# Editing a nanobody against a DUF4304 protein

How does a nanobody grip a surface where greasy helical side chains lie among polar and charged groups? It has to cover the hydrocarbon without burying polar atoms that lack a partner. The target here is a DUF4304 domain-containing protein from Hymenobacter. All structures and binding effects below are inferred by computation, and none has been observed experimentally.

Target sequence: MDNSLNTKRDLVKLLDSLLAPHGFERRKDDWYRDNGACVSVIGLAKSLYGGQFSISLAFLLKDVEPGLLPFPAFHLCHFRKALQFVVPNPQELKVALDLESPMGSIQRIQLITQAVTEVAVPTILQFNSERGIAQQIATNEDFEPYCELSLKLALERGGYLTREDLKLDL

Starting nanobody: DVQLVESGGGLVQPGGSLRLSCAASESGFRLYIWAWYRQGPGEQRELVAVILTDGSTNYADSVKGRFTISRDNAKNMVYLLMSNLRPEDTAVYYCNRLGQGPWGQGTQVTVSS

Modelled complex:
Amino acid sequence: MDNSLNTKRDLVKLLDSLLAPHGFERRKDDWYRDNGACVSVIGLAKSLYGGQFSISLAFLLKDVEPGLLPFPAFHLCHFRKALQFVVPNPQELKVALDLESPMGSIQRIQLITQAVTEVAVPTILQFNSERGIAQQIATNEDFEPYCELSLKLALERGGYLTREDLKLDL
Amino acid sequence: DVQLVESGGGLVQPGGSLRLSCAASESGFRLYIWAWYRQGPGEQRELVAVILTDGSTNYADSVKGRFTISRDNAKNMVYLLMSNLRPEDTAVYYCNRLGQGPWGQGTQVTVSS
């Protein structure tokens, strides 16, 4: 039987197969890994408008919200960023995640696999310490806008960044 | 860690059939997605068939209806049953964990008119 990749359930099966070997554990549509100072999260969502899906990256800094462990709700994570803003070919990934697009199932599987295993996993797993997160904020202007205030305040209290670095003052 | 040994290739006439086998020396085999790729002379390696952990399958349009991928988790084996073979199916065939991990030596399939 030739099966097409054309439903949310098919995407969940594919992602589970790709992420489980990297130590992720699934709860509904989110995949979680304990990762040093953080819980790393990869989530799947359907777009509000149409048949488009998205994959997003998140982490929760454990010491800031230990009561949300071990499986923090995705929207409560301290950093959240769509995978399309991380990959080198965002339009190609967007088409692959539109399950009504004319893309063949093998090509779709290959593009999603590459985006998840070569980009998403290594990107989110690098965020495993307060120091590393602070260095990313200090050196990457595109990182800070995706960080929640509670994360920024924790990093300032720890002495890793100034309030100016975190854009906490007028 | 993972060693992959492809076998079952050979010379066959158009319209013929072959069954390729892939032996993986691995604990954890059942946790992986397995795939068959092929590479013709001077060409890039092409994904032709995928089998997920739940046994569901996907095929490239060029082989759909002619090729069948299967797996045996008890034996750590992946198979590709190829039927109604055509000269354009001539290639070295490789199994792999969907591009993850090492590649084997492959097995040559030659379809001669």
């Amino acid at each position: 039987m030739d099966n097409s990749l054309n439903t949310k359930r098919d995407l969940v099966k594919l992602l589970d197969s790709l992420l489980a070997p990297h130590g992720f554990e699934r709860r509904k549509d989110d995949w979680y890994r304990d990762n040093g100072a953080c819980v790393s999260v990869i989530g799947l969502a359907k777009s509000l408008y149409g048949g488009q899906f998205s994959i997003s990256l998140a982490f929760l800094l454990k010491d800031v919200e230990p009561g949300l462990l071990p499986f923090p709700a995705f929207h409560l994570c301290h950093f959240r960023k769509a995978l399309q803003f991380v990959v080198p070919n965002p339009q190609e990934l967007k088409v692959a995640l539109d399950l009504e697009s004319p893309m063949g199932s093998i090509q779709r599987i290959q593009l999603i696999t590459q985006a998840v295993t070569e980009v998403a996993v290594p990107t989110i797993l690098q965020f495993n310490s307060e120091r590393g997160i602070a260095q990313q904020i200090a050196t990457n202007e595109d990182f800070e806008p995706y960080c929640e205030l509670s994360l920024k305040l924790a990093l300032e209290r720890g002495g890793y960044l100034t309030r100016e670095d975190l854009k906490l003052d007028l | 860690d993972v060693q992959l040994v492809e076998s079952g290739g050979g010379l066959v006439q158009p319209g013929g059939s072959l069954r390729l086998s892939c032996a993986a020396s691995e604990s954890g085999f059942r946790l992986y997605i397995w795939a068959w790729y092929r590479q013709g002379p001077g060409e890039q390696r092409e994904l032709v068939a995928v089998i997920l952990t739940d046994g569901s399958t996907n095929y490239a349009d060029s082989v759909k209806g002619r090729f069948t991928i299967s797996r045996d988790n008890a034996k750590n084996m992946v198979y590709l049953l190829m039927s109604n073979l055509r000269p354009e199916d001539t290639a070295v065939y490789y199994c792999n964990r969907l591009g993850q991990g090492p590649w084997g030596q492959g097995t040559q399939v030659t379809v001669s008119s």

Residues are numbered sequentially along each chain, without an antibody numbering scheme. Every edit is in the binder, and each step is compared with the current lead, the best design so far.

## I to P at position 33, T to R at 57, L to H at 98

What does an edit in each CDR do? Predicted affinity falls sharply, and no reliable pose emerges. In the starting design, I33 rests on target S17 and L18, L98 covers target I109 and T113, and T57 hydrogen-bonds to target M1 and N3. Rigid proline and polar histidine may suit these spots poorly, but their effects cannot be separated.

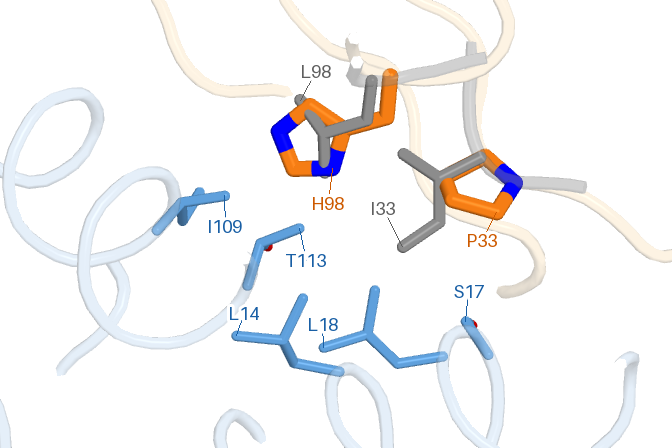
L to H at 98 and I to P at 33, overlaid on the earlier pose near target S17, L18, I109 and T113, with old side chains gray, new ones orange and target residues blue. In every panel, a dashed line is a polar contact in that particular model; the text follows the consensus of the predictions, so the two can differ.

## L to R at position 31, N to Y at 58, G to L at 99

How do three larger side chains fare? Predicted affinity increases, making this the current lead. In CDR2, N58 hydrogen-bonds to target S105 and touches I106 and I109, whereas Y58 lies across target N3, S4, L5 and I109. Its ring plausibly bridges the target's N-terminal loop and a helix.

In CDR1, R31 replaces a glancing contact with a hydrogen bond to the target's A20 backbone. In CDR3, L99 only grazes target T117. Binder L52 also settles against target K13 and L14, while S56 and T57 lose their contacts with the loop.

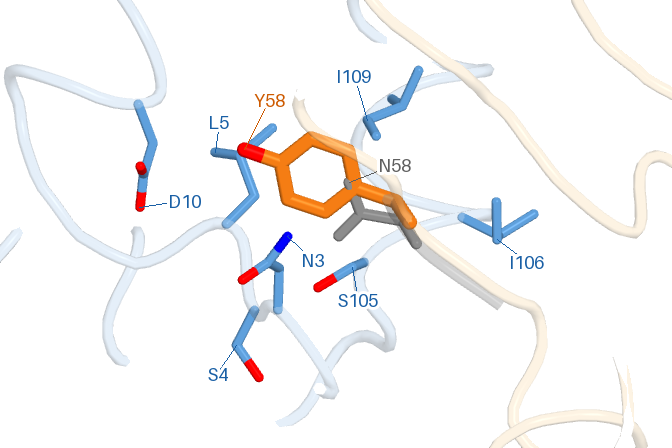
N to Y at 58, with target N3, S4, L5, S105, I106 and I109.

## Y to F at position 32, L to I at 52, Y to V at 58

Are these hydrophobic side chains interchangeable? Predicted binding is much weaker. F32 lacks the tyrosine's contact with target P21, and I52 merely brushes target K13 and L14. V58 touches target S105 and I106 instead of spanning the loop and I109. Shape seems to matter as well as greasiness.

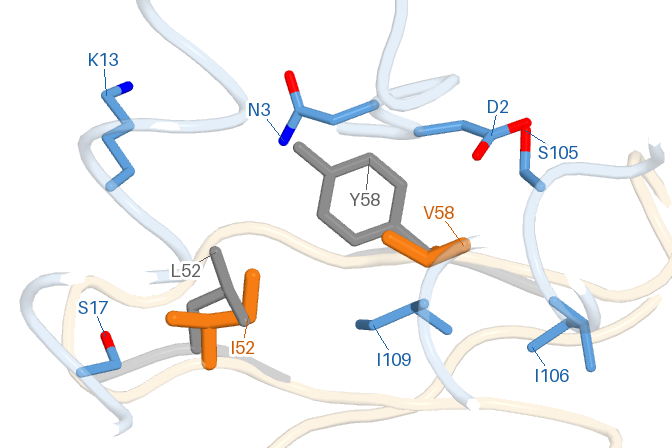
Y to V at 58 and L to I at 52, with target N3, K13, S105, I106 and I109.

## I to L at position 33, D to L at 54, Y to K at 58

What follows from two leucines and a lysine? Predicted affinity drops steeply, with no dependable pose. Leucine cannot keep D54's salt bridge to target K13, and lysine offers no ring for target L5 and I109. L33 also alters the branching beside target L18.

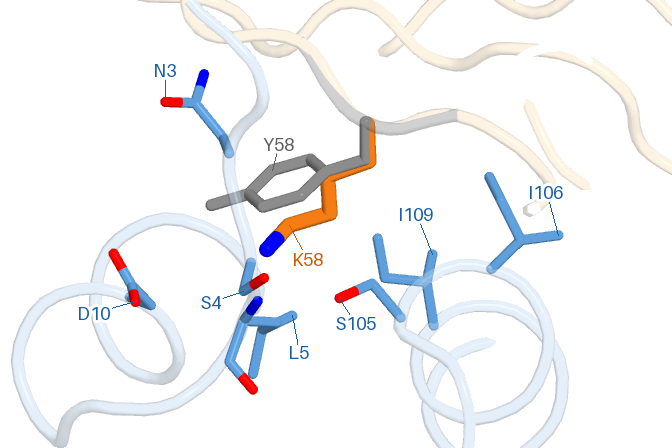
Y to K at 58, overlaid on the earlier pose beside target N3, S4, L5 and I109.

## D to N at position 54, Y to D at 58, Y to D at 59, L to I at 98

What happens when CDR2's charges are rearranged and a CDR3 residue reshaped? The variant is far inferior by the computed score, and its pose is uncertain. N54 removes the charge facing target K13. The aspartates would bring charge near target L5, I106 and I109, where shedding water is probably costly.

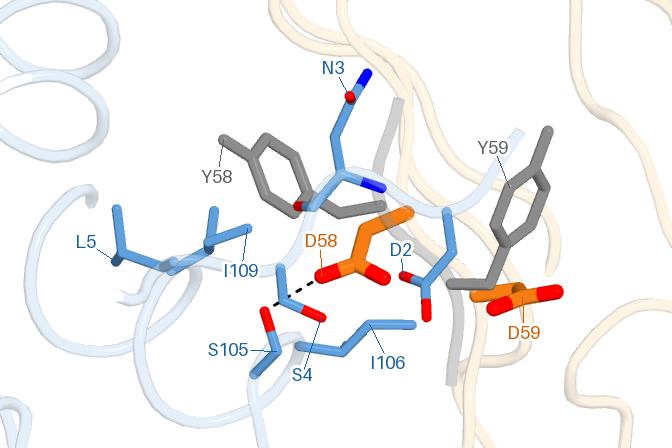
Y to D at 58 and 59, with target D2, L5, I106 and I109.

## Y to K at position 58, L to I at 98

How does this pair behave with D54 intact? Predicted affinity again decreases greatly, without a trustworthy pose, so a large loss does not require editing D54. Either removing the ring from target L5 and I109 or changing the branching against target T113 could be responsible.

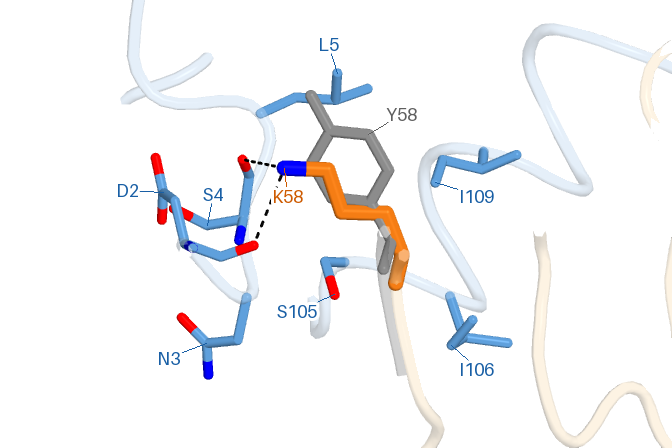
Y to K at 58, with target N3, S4, L5 and I109.

## W to R at position 34, Q to G at 100

What do these CDR1 and CDR3 edits bring? Predicted affinity rises, and both are carried forward. Neither position touches the target steadily before or after, so contacts do not explain the gain.

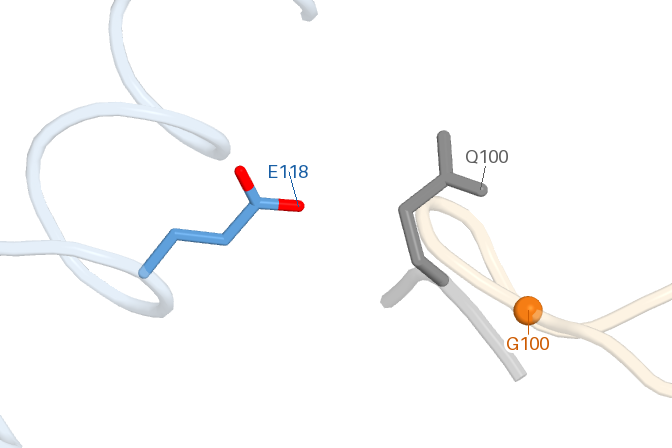
Q to G at 100, with target E118.

## G to N at position 28, R to S at 30

Does this stretch of CDR1 matter? Predicted binding is essentially unchanged, and the current lead stays. Neither position makes a steady contact in either form, although binder L98 picks up target I109.

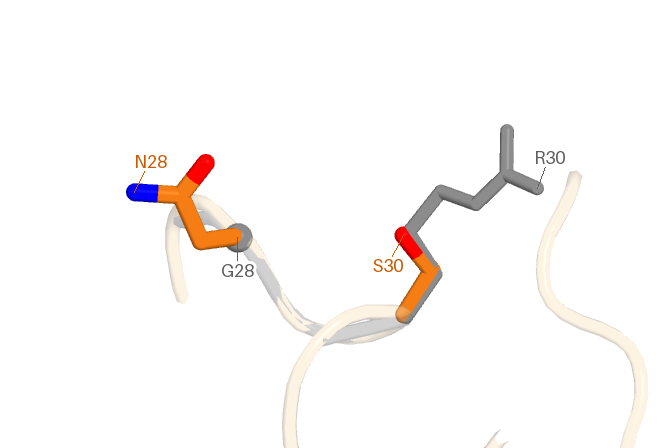
G to N at 28 and R to S at 30, with no target residue close enough to draw.

## G to N at position 28, S to T at 56, Y to N at 59, G to T at 101

What comes of four small polar replacements? Predicted binding is stronger, and this becomes the current lead. Where Y59 only skims target I106, N59 hydrogen-bonds to target D2, a natural partner for an amide. T56 grazes target N3 as well as K13, while positions 28 and 101 make no steady contact. The new bond is a plausible contributor, though no step isolates it.

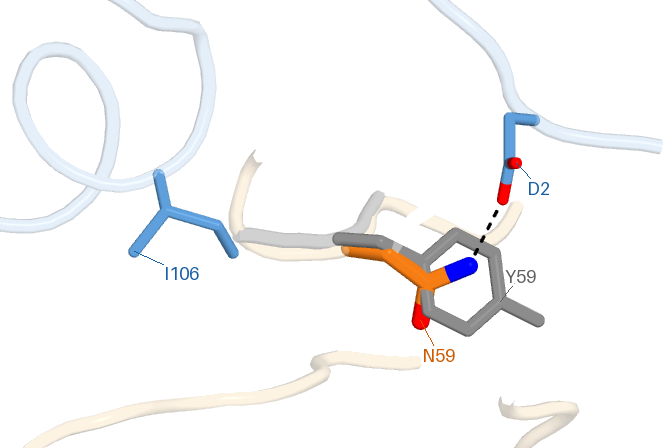
Y to N at 59, with target D2 and I106.

## R to K at position 31, T to S at 56, Y to W at 58, L to A at 98

How does resizing side chains across the CDRs turn out? Predicted affinity falls heavily, and no convincing pose is found. Tryptophan may be too bulky for Y58's place beside target L5 and I109, and alanine too short to cover target T113. R31's bond to target A20 is also at stake.

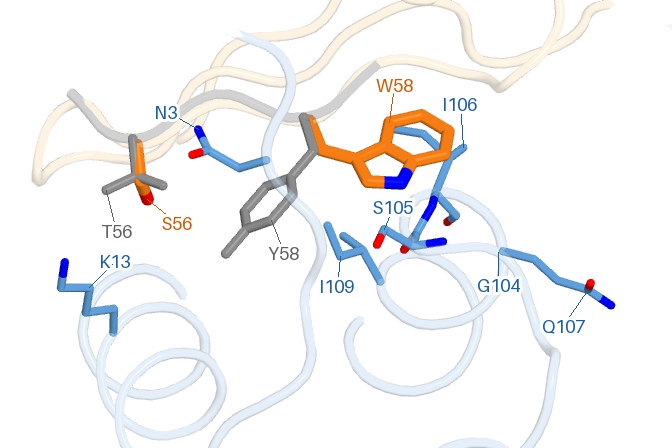
Y to W at 58 and T to S at 56, overlaid on the earlier pose near target N3, K13, I106 and I109.

## N to G at position 28, R to W at 34, N to Y at 59, L to G at 99

What if these positions return to their starting residues? Predicted affinity decreases. In the current lead, L99 has settled against target T113, Q114 and E118, whereas glycine scarcely reaches T113. Y59 gives up the bond to target D2. Elsewhere, hydrogen bonds from binder R31 and the backbones of T53 and G65 disappear, suggesting a looser fit overall.

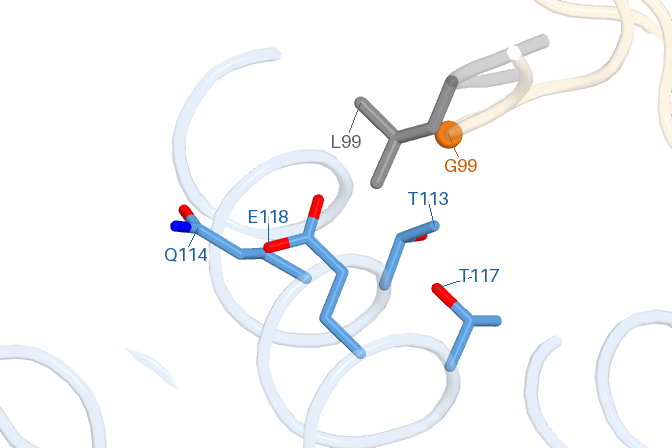
L to G at 99, with target T113, Q114, T117 and E118.

## I to Y at position 33, T to N at 53

How do edits around target S17 play out? Predicted binding is far weaker. Y33 keeps target L18 and adds a hydrogen bond to target T113, but leaves S17. N53 still bonds to S17, yet lacks the backbone bond that T53 makes. The compact, branched originals probably fit this helix more closely.

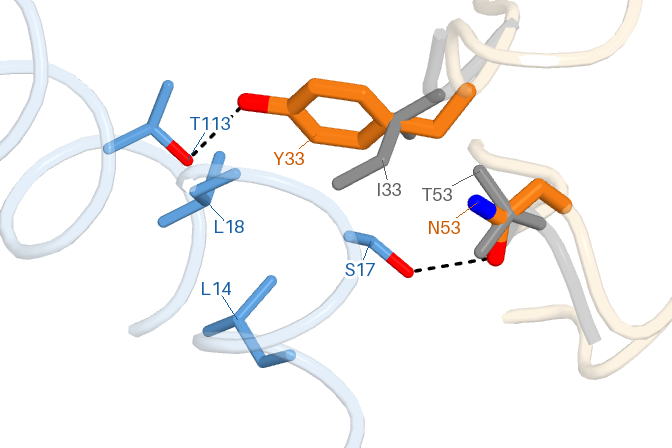
I to Y at 33 and T to N at 53, with target L14, S17, L18 and T113.

## Y to R at position 58, N to F at 59, L to V at 99

What is the effect of moving the ring along CDR2 and shortening L99? Predicted affinity falls a long way, leaving the pose unresolved. Arginine would put charge beside target L5 and I109, phenylalanine's side chain cannot hydrogen-bond to target D2, and valine has less reach toward target Q114 and E118.

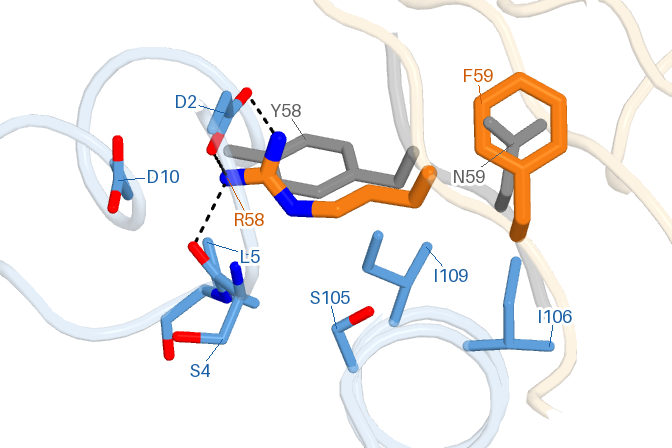
Y to R at 58 and N to F at 59, with target D2, L5, I106 and I109.

## R to L at position 31, D to S at 54, Y to N at 58, N to Y at 59

How do three reversions combine with a serine? By the computed score, the result is greatly inferior. N58 hydrogen-bonds to target N3 and S105 and keeps I109, but leaves S4 and L5. L31 and Y59 lose their bonds to target A20 and D2. D54 by now only brushes target K13 and S17, as does S54, so the other edits seem likelier causes.

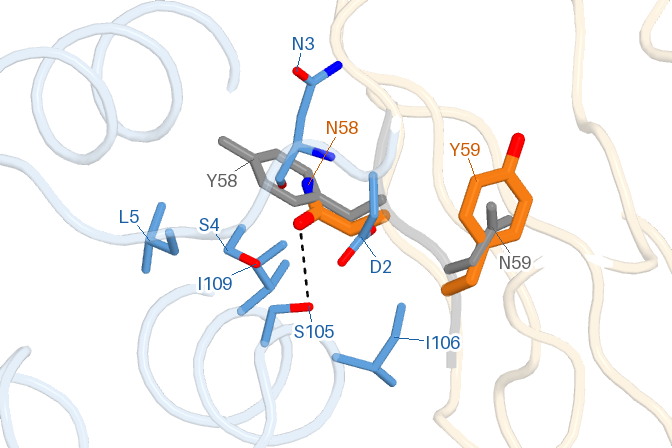
Y to N at 58 and N to Y at 59, with target D2, N3, L5, S105 and I109.

## R to K at position 31, T to D at 57, N to H at 59

What does exchanging these polar groups do? Predicted affinity holds about level, and the current lead is retained. H59 preserves the bond to target D2, and D57 keeps the backbone bond to target N3 while adding a side-chain one. K31 loses target A20, so that bond is either dispensable or compensated.

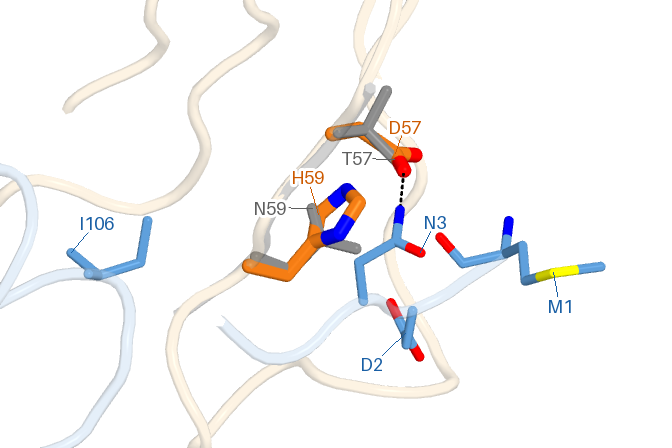
N to H at 59 and T to D at 57, with target M1, D2, N3 and I106.

## What this target wants from a binder

The overall best design differs from the start at N28, R31, R34, T56, Y58, N59, L99, G100 and T101. Its predicted binding is far stronger, and its interface is modelled with confidence.

Final nanobody: DVQLVESGGGLVQPGGSLRLSCAASESNFRRYIRAWYRQGPGEQRELVAVILTDGTTYNADSVKGRFTISRDNAKNMVYLLMSNLRPEDTAVYYCNRLLGTPWGQGTQVTVSS

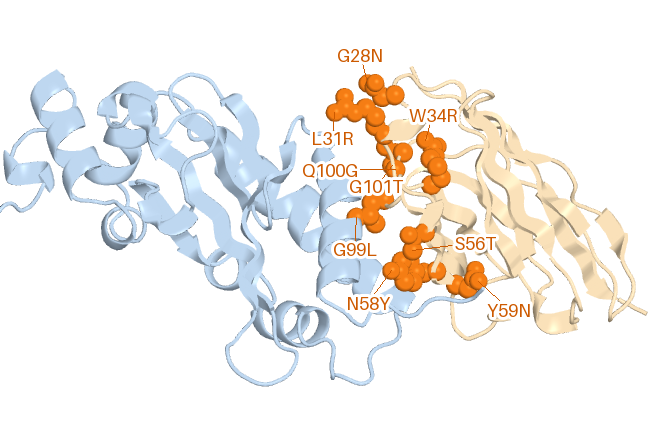
The final complex, with the target pale blue, the binder pale orange and side chains that differ from the start as orange spheres.

The predictions favor tyrosine at binder position 58, spanning the target's N-terminal loop and I109, beside a hydrogen-bond donor at 59, asparagine or histidine, for target D2. Along one target helix, they favor L52 on K13 and L14, the compact I33 and T53 around S17, and Y32 on the adjoining P21. Along another, they favor aliphatic cover: binder L47 and V50 on target I106, and leucines at 98 and 99 around target T113. Arginine at 31 reaches the target's A20 backbone, though lysine appears tolerable.

The predictions disfavor charged, smaller or bulkier replacements for Y58, reshaping I33, shortening the CDR3 leucines, and trading close packing for extra hydrogen bonds. Because edits always come in groups, these preferences are inferred from patterns across steps.